# Minibinder for a SnoaL-like domain-containing protein from Massilia: mutant notes

Target (SnoaL-like domain-containing protein, Massilia; possibly one domain of it): MVYTHCLIDNKIRRTRIVVTTSTASKQIEVEVLDAFEALVEASKALDADRYFAYFDKEKFTGLSADGKAWQSIKNLEDVIGPGFAAVDKIVSLEFYNVKVTVINQATAILVNEFKQTILLKDKSLVKQAGGGTQVWSRCEDAWKLVSISASDASERGDVVF

Starting minibinder, the first incumbent: SSKESARSFLRYLRAYAEFGSAEGAARGLSFLERQAESRYPGIFEDPELRADYESIKRLAEEKMR

Predicted complex (target, then binder):
């Protein structure tokens, strides 16, 4: 809801908005990237409890790479837990073309591509590639992931592993 | 290559069925079947890949009982 007082102080608010938006956007980008990198490290460790610590478990929704909607965090847990159980170790996991777009002081969007090589528990190696869109929301003093839309690109000829 | 990517996906689905989720693996196989012509042209014409697919499908079905 827009308040009239926000327009009354146009000169002061315009200056503050420009400085705050520019400075706050840069700081928010850094904070979201730091949270994203910590999430990636939890994935590399195959640590589901640590991985899910970066999620807003009450607000989470998403879209799997095969186009199925995740209506809650439970749907994602049902994928991630078994997924970590099938992997012996992450040989490599690289994210690239990462860009953070700040929407406001409490919301940012992160897009990415990734490639990974994983050692499965049957000792076979597999290579996977994809990408996604993530929505991050500030919850108190922490950025939490509220949505993922995933994509699979392993069959693309231009992916270099 | 498209064939190598399909082989890797099937290897993942087998391990996922054995050590993760049989239901999840079955869903992945259904996705592969629906997308075969667009993502992995000719995947079911390769005897080894077709055999792997059927084997993983059987494994997932057995585990879901």
């Amino acid at each position: 809801m827009v308040y009239t007082h926000c327009l009354i102080d146009n000169k002061i608010r315009r200056t503050r908005i420009v400085v705050t938006t520019s400075t706050a956007s840069k700081q928010i980008e850094v904070e979201v990237l730091d949270a994203f990198e910590a999430l990636v490290e939890a994935s590399k460790a195959l640590d589901a409890d640590r991985y899910f610590a970066y999620f807003d478990k009450e607000k989470f929704t998403g879209l799997s790479a095969d186009g199925k909607a995740w209506q809650s965090i439970k749907n994602l847990e049902d994928v991630i837990g078994p997924g970590f159980a099938a992997v012996d170790k992450i040989v490599s996991l690289e994210f690239y073309n990462v860009k953070v777009t700040v929407i406001n002081q409490a919301t940012a969007i992160l897009v990415n591509e990734f490639k990974q090589t994983i050692l499965l528990k049957d000792k076979s190696l597999v290579k996977q590639a994809g990408g996604g869109t993530q929505v991050w929301s500030r919850c108190e003093d922490a950025w939490k992931l509220v949505s993922i839309s995933a994509s699979d690109a392993s069959e693309r000829g231009d992916v270099v592993f | 290559s498209s064939k190598e990517s399909a082989r890797s996906f099937l290897r993942y689905l087998r391990a996922y069925a054995e050590f993760g989720s049989a239901e999840g693996a079955a869903r992945g196989l259904s996705f592969l079947e629906r997308q075969a012509e667009s993502r992995y042209p000719g995947i079911f014409e390769d005897p080894e890949l077709r055999a792997d697919y059927e084997s993983i499908k059987r494994l997932a079905e057995e585990k879901m009982r």

The structures and binding effects described here were all computed, not measured.

1. R65Q, when placed in the incumbent, was predicted to leave binding to the target about where it was. R65 sat in the loop at the binder's C-terminal end and had no steady contact with the target. Q65 had none either. The replacement removed a positive charge, but at a position away from the modelled interface, which probably explains the small effect. The starting design stayed the incumbent.

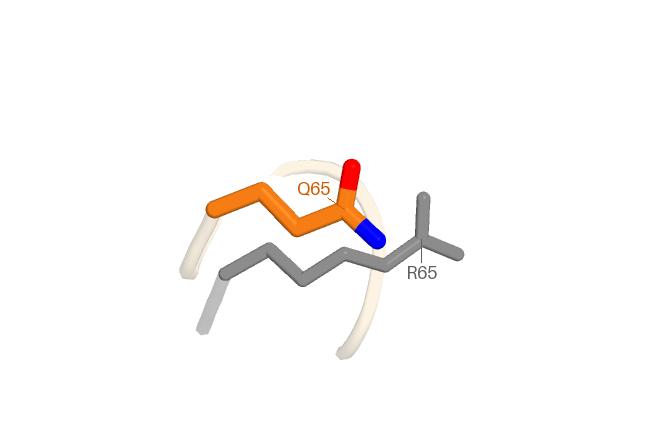
Close-up of R65Q, with the old side chain in gray and the new one in orange; no target residue (these would be blue) is close enough to be drawn. These views use one predicted model apiece and draw its polar contacts as dashes; the description keeps to bonds found in a majority of the models.

2. Introducing F19I into the binder lowered its predicted affinity for the target by a large margin. F19, in the binder's helix 1, had lain against A86, K121 and D122 in the target's loops. The model gave no dependable placement for I19, so its new contacts could not be read. Isoleucine is also greasy but has no aromatic ring, and losing that flat surface may have been the cost. The incumbent was kept.

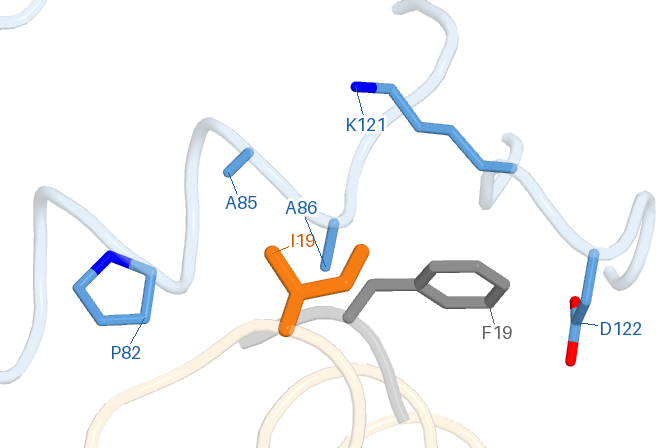
Close-up of F19I, with target residues P82, A85, A86, K121 and D122.

3. F9K + E45D was predicted to strengthen binding to the target by a large margin. F9, in helix 1, had touched nothing steadily, whereas K9 formed salt bridges with D152 and E155 of the target. Residue 45, in a binder loop, had no steady contact before or after. Elsewhere, Y16 lost its H-bond to the backbone of V79 and R39 lost its salt bridge with D152. A positive charge facing two acidic residues is a likely reason for the gain, but the two replacements were not separated. This mutant became the incumbent, so both were carried forward.

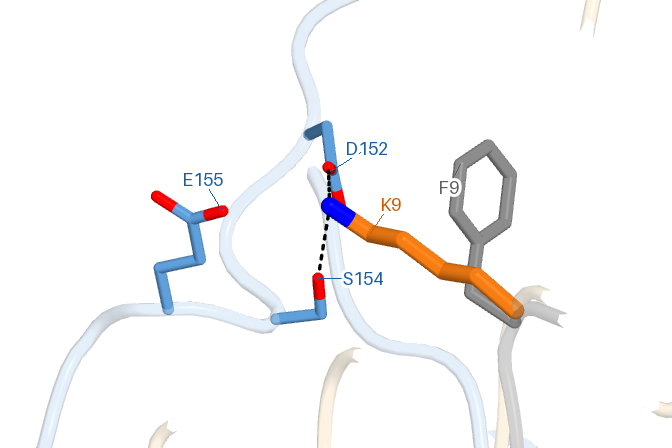
Close-up of F9K, with target residues D152, S154 and E155.

4. The F31V variant was compared with the incumbent, and the variant was predicted to bind tighter, a plain gain. F31 sat in helix 2 against D66, in a loop of the target, and V31 kept that contact. A large aromatic ring has little to gain beside an acidic residue, so a smaller side chain may simply have suited the spot better. The contacts alone did not show why. F31V was carried forward, and this mutant became the incumbent.

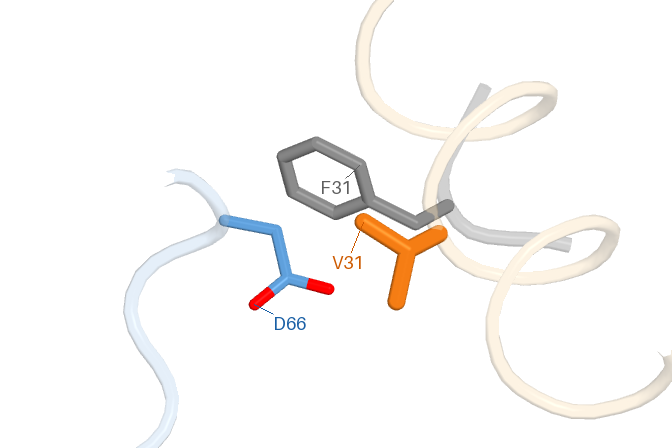
Close-up of F31V, with target residue D66.

5. Note: E18K + G24L was expected to weaken the complex with the target greatly. K18, in helix 1, had no steady contact, just like E18 before it. G24, in helix 2, had also been free of the target, while L24 lay against V79 in a target helix. K9 gained a salt bridge with E155, but S8 lost its H-bond to the backbone of K127. The added leucine contact evidently did not make up for the rest, though this pair could not show which replacement did the harm. The incumbent was kept.

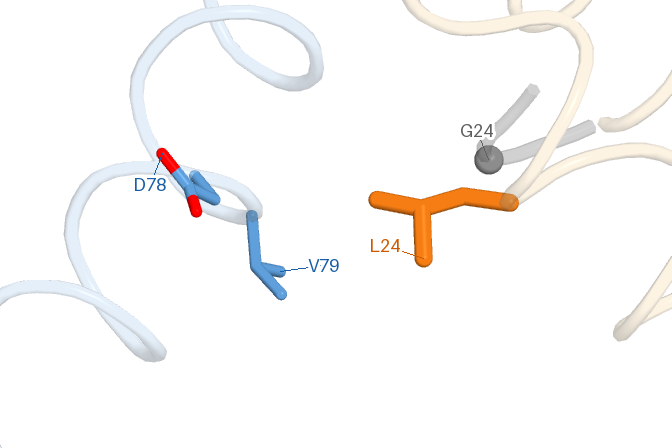
Close-up of G24L, with target residues D78 and V79.

6. For the G24L variant, predicted affinity for the target fell far below that of the incumbent. Here the replacement stood alone, so it was costly without any help from E18K. L24 again rested on V79, while S8 lost its H-bond to the backbone of K127 and F19 lost its contact with D122. Leucine is much bulkier than glycine, and making room for it may have disturbed better contacts elsewhere. G24 stayed in the incumbent.

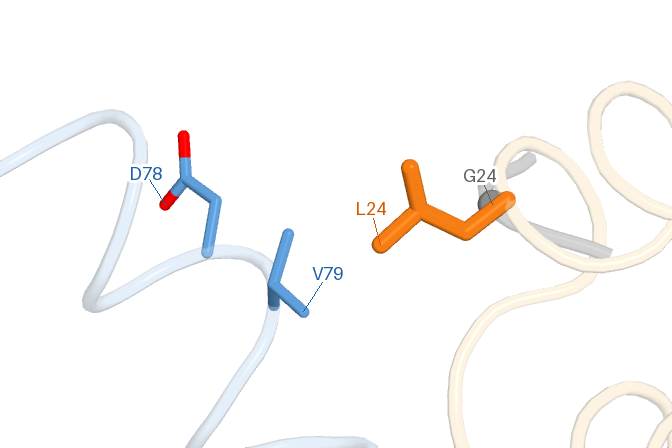
Close-up of G24L as a single replacement, with target residues D78 and V79.

7. Y12L, when placed in the incumbent, was predicted to shift binding to the target strongly for the worse. Y12, in helix 1, had lain against I118 and L120 on the target's strands. L12 made only light contact with I118, L120, V126 and Q128. Leucine is hydrophobic too, but smaller than tyrosine and not aromatic, so it probably covered this patch less well. The incumbent was unchanged.

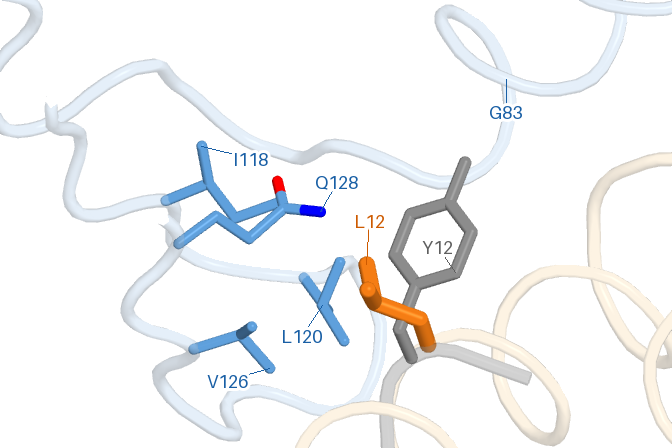
Close-up of Y12L, with target residues G83, I118, L120, V126 and Q128.

8. Introducing S2K + F19V into the binder lowered its predicted affinity for the target by a large margin. S2, near the start of helix 1, had only brushed E155, and F19 had rested on A86, K121 and D122. Neither new side chain could be placed with any certainty. Valine is smaller than phenylalanine and lacks its ring, which may have mattered, but the pair did not show how the loss was shared. Neither replacement was kept.

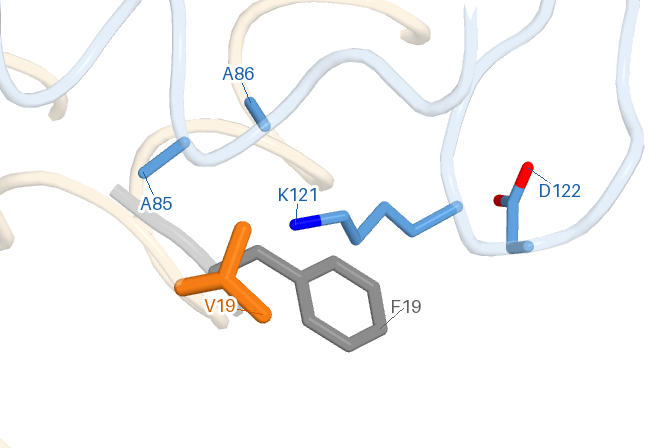
Close-up of F19V, with target residues A85, A86, K121 and D122.

9. Y16T + F19V was predicted to weaken binding to the target by a large margin. Y16 had lain against P82 and G83 in a target helix, and F19 against A86, K121 and D122. The modelled position of the mutant was too uncertain to read new contacts from. Both replacements traded an aromatic side chain for a small one, so a loss of contact surface is a fair guess. The separate costs remained unknown, and the incumbent was kept.

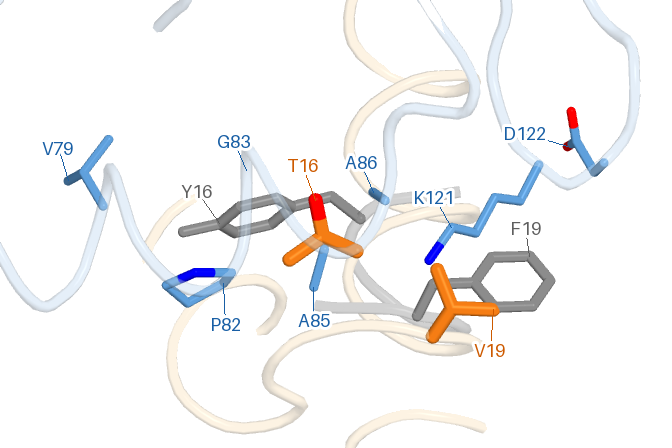
Close-up of Y16T and F19V, with target residues V79, P82, G83, A85, A86, K121 and D122.

10. With F19V alone set against the incumbent, the variant was predicted to bind much weaker. This showed that the replacement was costly without S2K or Y16T beside it. F19 had covered A86, K121 and D122, and V19 had no reliable modelled position. As with isoleucine, valine kept the greasy character but not the aromatic ring, which points to the ring as the useful part. F19 stayed.

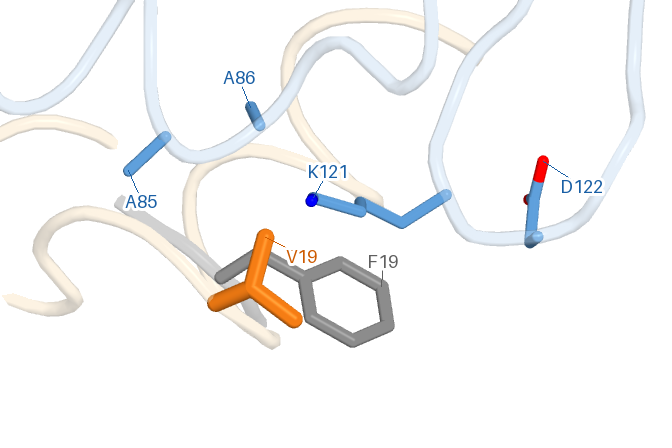
Close-up of F19V as a single replacement, with target residues A85, A86, K121 and D122.

11. Note: Y16L + G24L was expected to leave the complex with the target about unchanged. L16 kept the contact with P82 but not the one with G83, and L24 lay against V79. F19 lost its contact with A86, and E18 came near D122, a pairing of like charges. G24L had been costly beside Y16, so the smaller L16 may have eased its fit. Y16L was not tried alone, which leaves this open. The incumbent was kept.

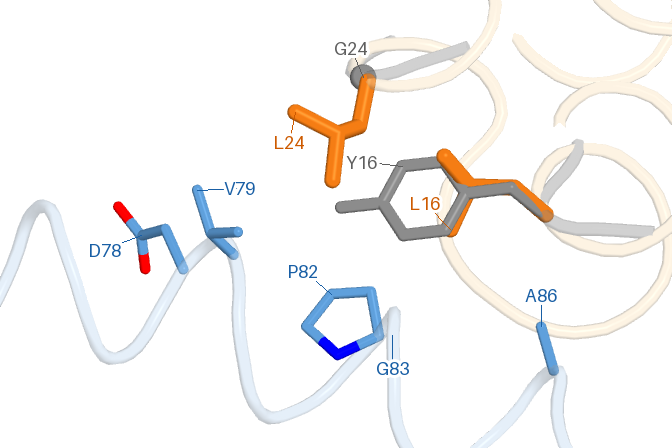
Close-up of Y16L and G24L, with target residues D78, V79, P82, G83 and A86.

12. For the S21A variant, predicted affinity for the target fell far below that of the incumbent. S21, in the loop between the binder's first two helices, had rested on P82. A21 had no trustworthy placement. The replacement removed only a small polar hydroxyl group, and no H-bond to the target had been seen there, so the contacts do not explain so large a drop. S21 was retained.

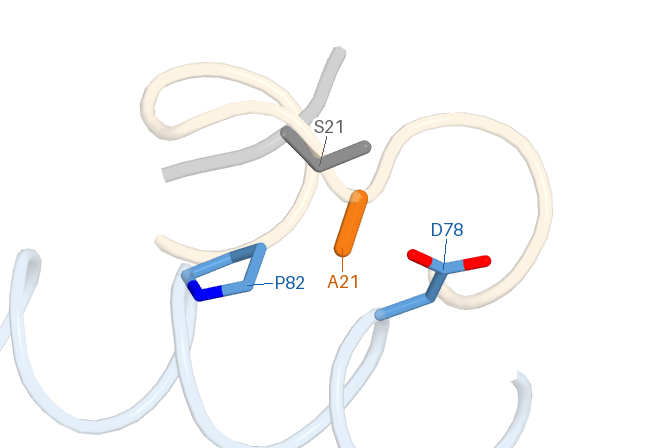
Close-up of S21A, with target residues D78 and P82.

13. S2K + E33K, when placed in the incumbent, was predicted to leave binding to the target about level. S2 had only grazed E155, and K2 made no steady contact. Residue 33, in helix 2, had none before or after. Q35 gained an H-bond to the backbone of D66 and Y40 one to E155, yet the ranking hardly moved. Added positive charge does little if it does not settle against an acidic partner, which may be the case here. The incumbent stayed.

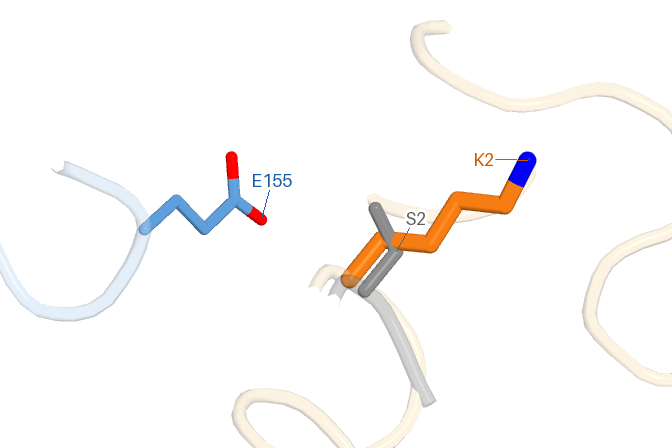
Close-up of S2K, with target residue E155.

14. Introducing R11E + Y16F into the binder lowered its predicted affinity for the target by a large margin. R11 had lain along S124 and V126 on a target strand, and Y16 against P82 and G83. No sure position was found for either new side chain. R11E swapped a long, positive side chain for a shorter, negative one, while Y16F removed only a hydroxyl group. The charge reversal looks like the harsher change, but the two were never separated. Both were dropped.

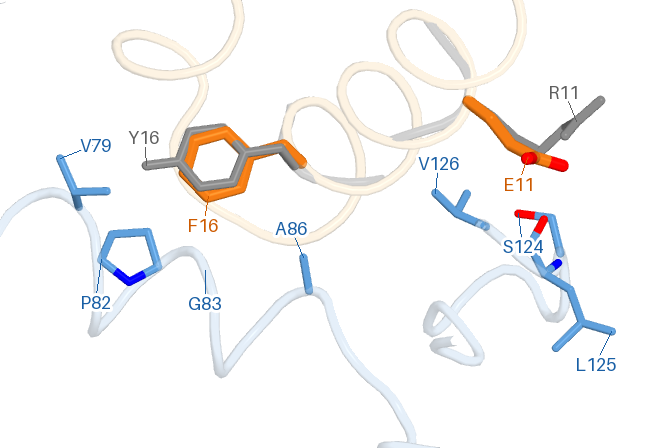
Close-up of R11E and Y16F, the variant laid onto the earlier design's pose, with target residues V79, P82, G83, A86, S124, L125 and V126.

15. A15Y was predicted to weaken binding to the target by a large margin. A15, in the middle of helix 1, had sat against L120 on a target strand. The model could not settle where Y15 belonged. Tyrosine is far larger than alanine, and a lack of space at this close contact is the likely reason. A15 stayed in the incumbent.

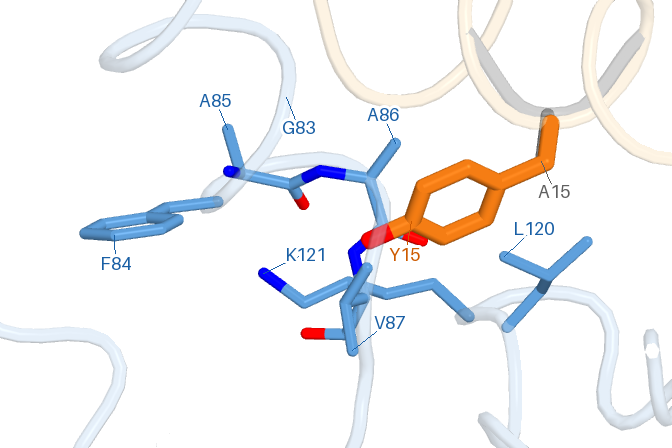
Close-up of A15Y, the variant laid onto the earlier design's pose, with target residues G83, F84, A85, A86, V87, L120 and K121.

16. With F19Q set against the incumbent, the variant was predicted to bind much weaker. F19 had covered A86, K121 and D122, and Q19 could not be placed dependably. Glutamine is polar and has no ring. It therefore gave up both the greasy and the aromatic character of phenylalanine, and being able to form H-bonds did not rescue it. F19 was kept.

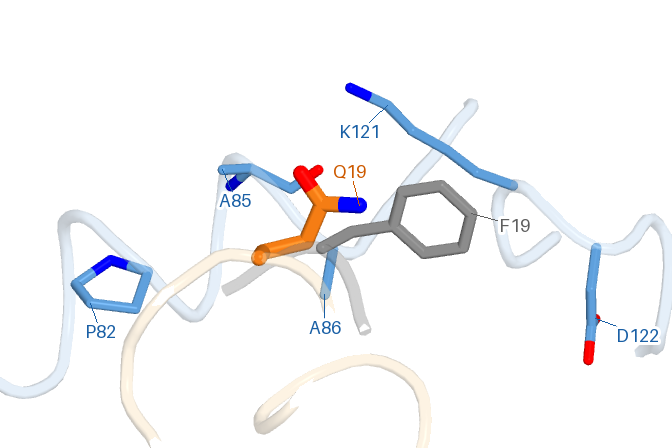
Close-up of F19Q, with target residues P82, A85, A86, K121 and D122.

17. Note: G20S was expected to weaken the complex with the target greatly. G20, at the end of helix 1, had only skimmed P82, while S20 rested on it and the whole pose shifted. R14 gained a salt bridge with D122, and F19 gained contacts with P82 and A85. In exchange, R11 lost V126, Y12 lost L120 and Y16 lost G83. Even a small added side chain may have been too much here. G20 was retained.

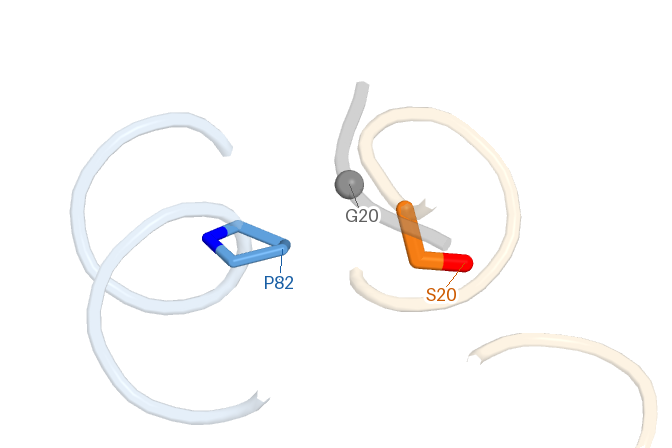
Close-up of G20S, the old binder laid onto the new pose, with target residue P82.

18. For the A15R + S21N variant, predicted affinity for the target fell far below that of the incumbent. A15 had sat against L120 and S21 against P82, and neither R15 nor N21 could be placed reliably. Arginine is long and charged, a poor match for a tight spot beside a leucine, and asparagine is bulkier than serine. The two effects were not separated. The incumbent was unchanged.

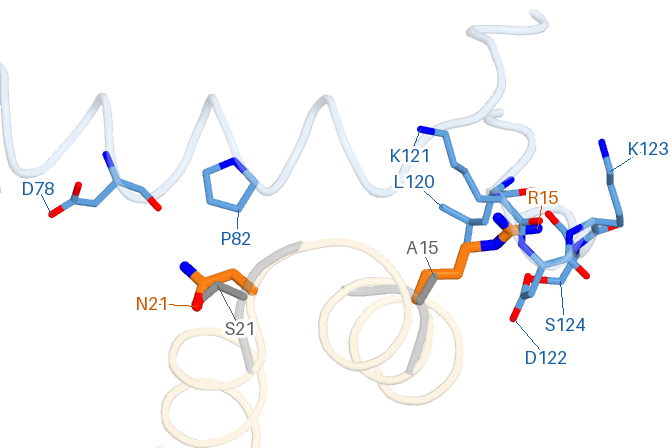
Close-up of A15R and S21N, the variant laid onto the earlier design's pose, with target residues D78, P82, L120, K121, D122, K123 and S124.

The overall best was therefore the mutant from paragraph 4, which carries F9K, E45D and F31V. It was predicted to bind far better than the starting design, with a confidently modelled interface.

Final design: SSKESARSKLRYLRAYAEFGSAEGAARGLSVLERQAESRYPGIFDDPELRADYESIKRLAEEKMR

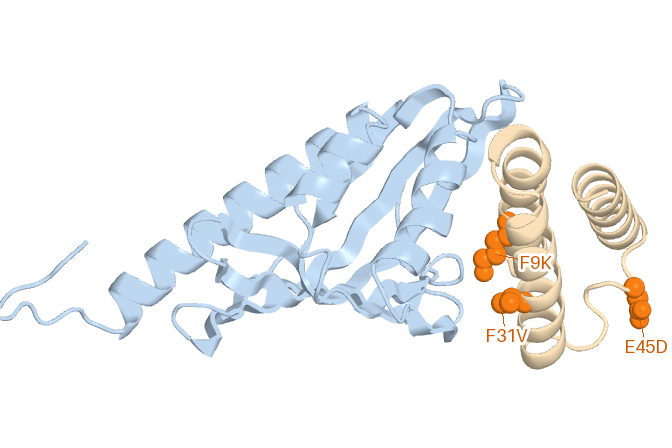
The whole final complex, with the target in pale blue, the binder in pale orange and the side chains that differ from the start as orange spheres.

What this target wants from a binder

The predictions favor a binder whose helix 1 carries most of the interface. At position 19 they favor phenylalanine over A86, K121 and D122: isoleucine, valine and glutamine each cost a great deal. At position 12 they favor tyrosine over leucine against I118 and L120. Position 15 seems to need something as small as alanine beside L120, since tyrosine alone was very costly and arginine failed alongside S21N.

Around P82, small residues did best: G20 and S21 both lost heavily when replaced singly, although the S21A result has no clear explanation. Position 16 is less certain, because its replacements were only tried in pairs, and leucine there was tolerated together with L24. With Y16 in place, glycine is favored at 24.

Near D152 and E155, the predictions favor positive side chains such as K9 and R39, though K9 was only tested together with E45D. Next to D66, valine was preferred to phenylalanine. What to avoid is bulk at the tight positions, the loss of aromatic rings at 12 and 19, and, more tentatively, a negative charge at 11. Changes at residues that do not touch the target, such as 65, are expected to matter little, but G24 shows that a new contact from such a position can still do harm.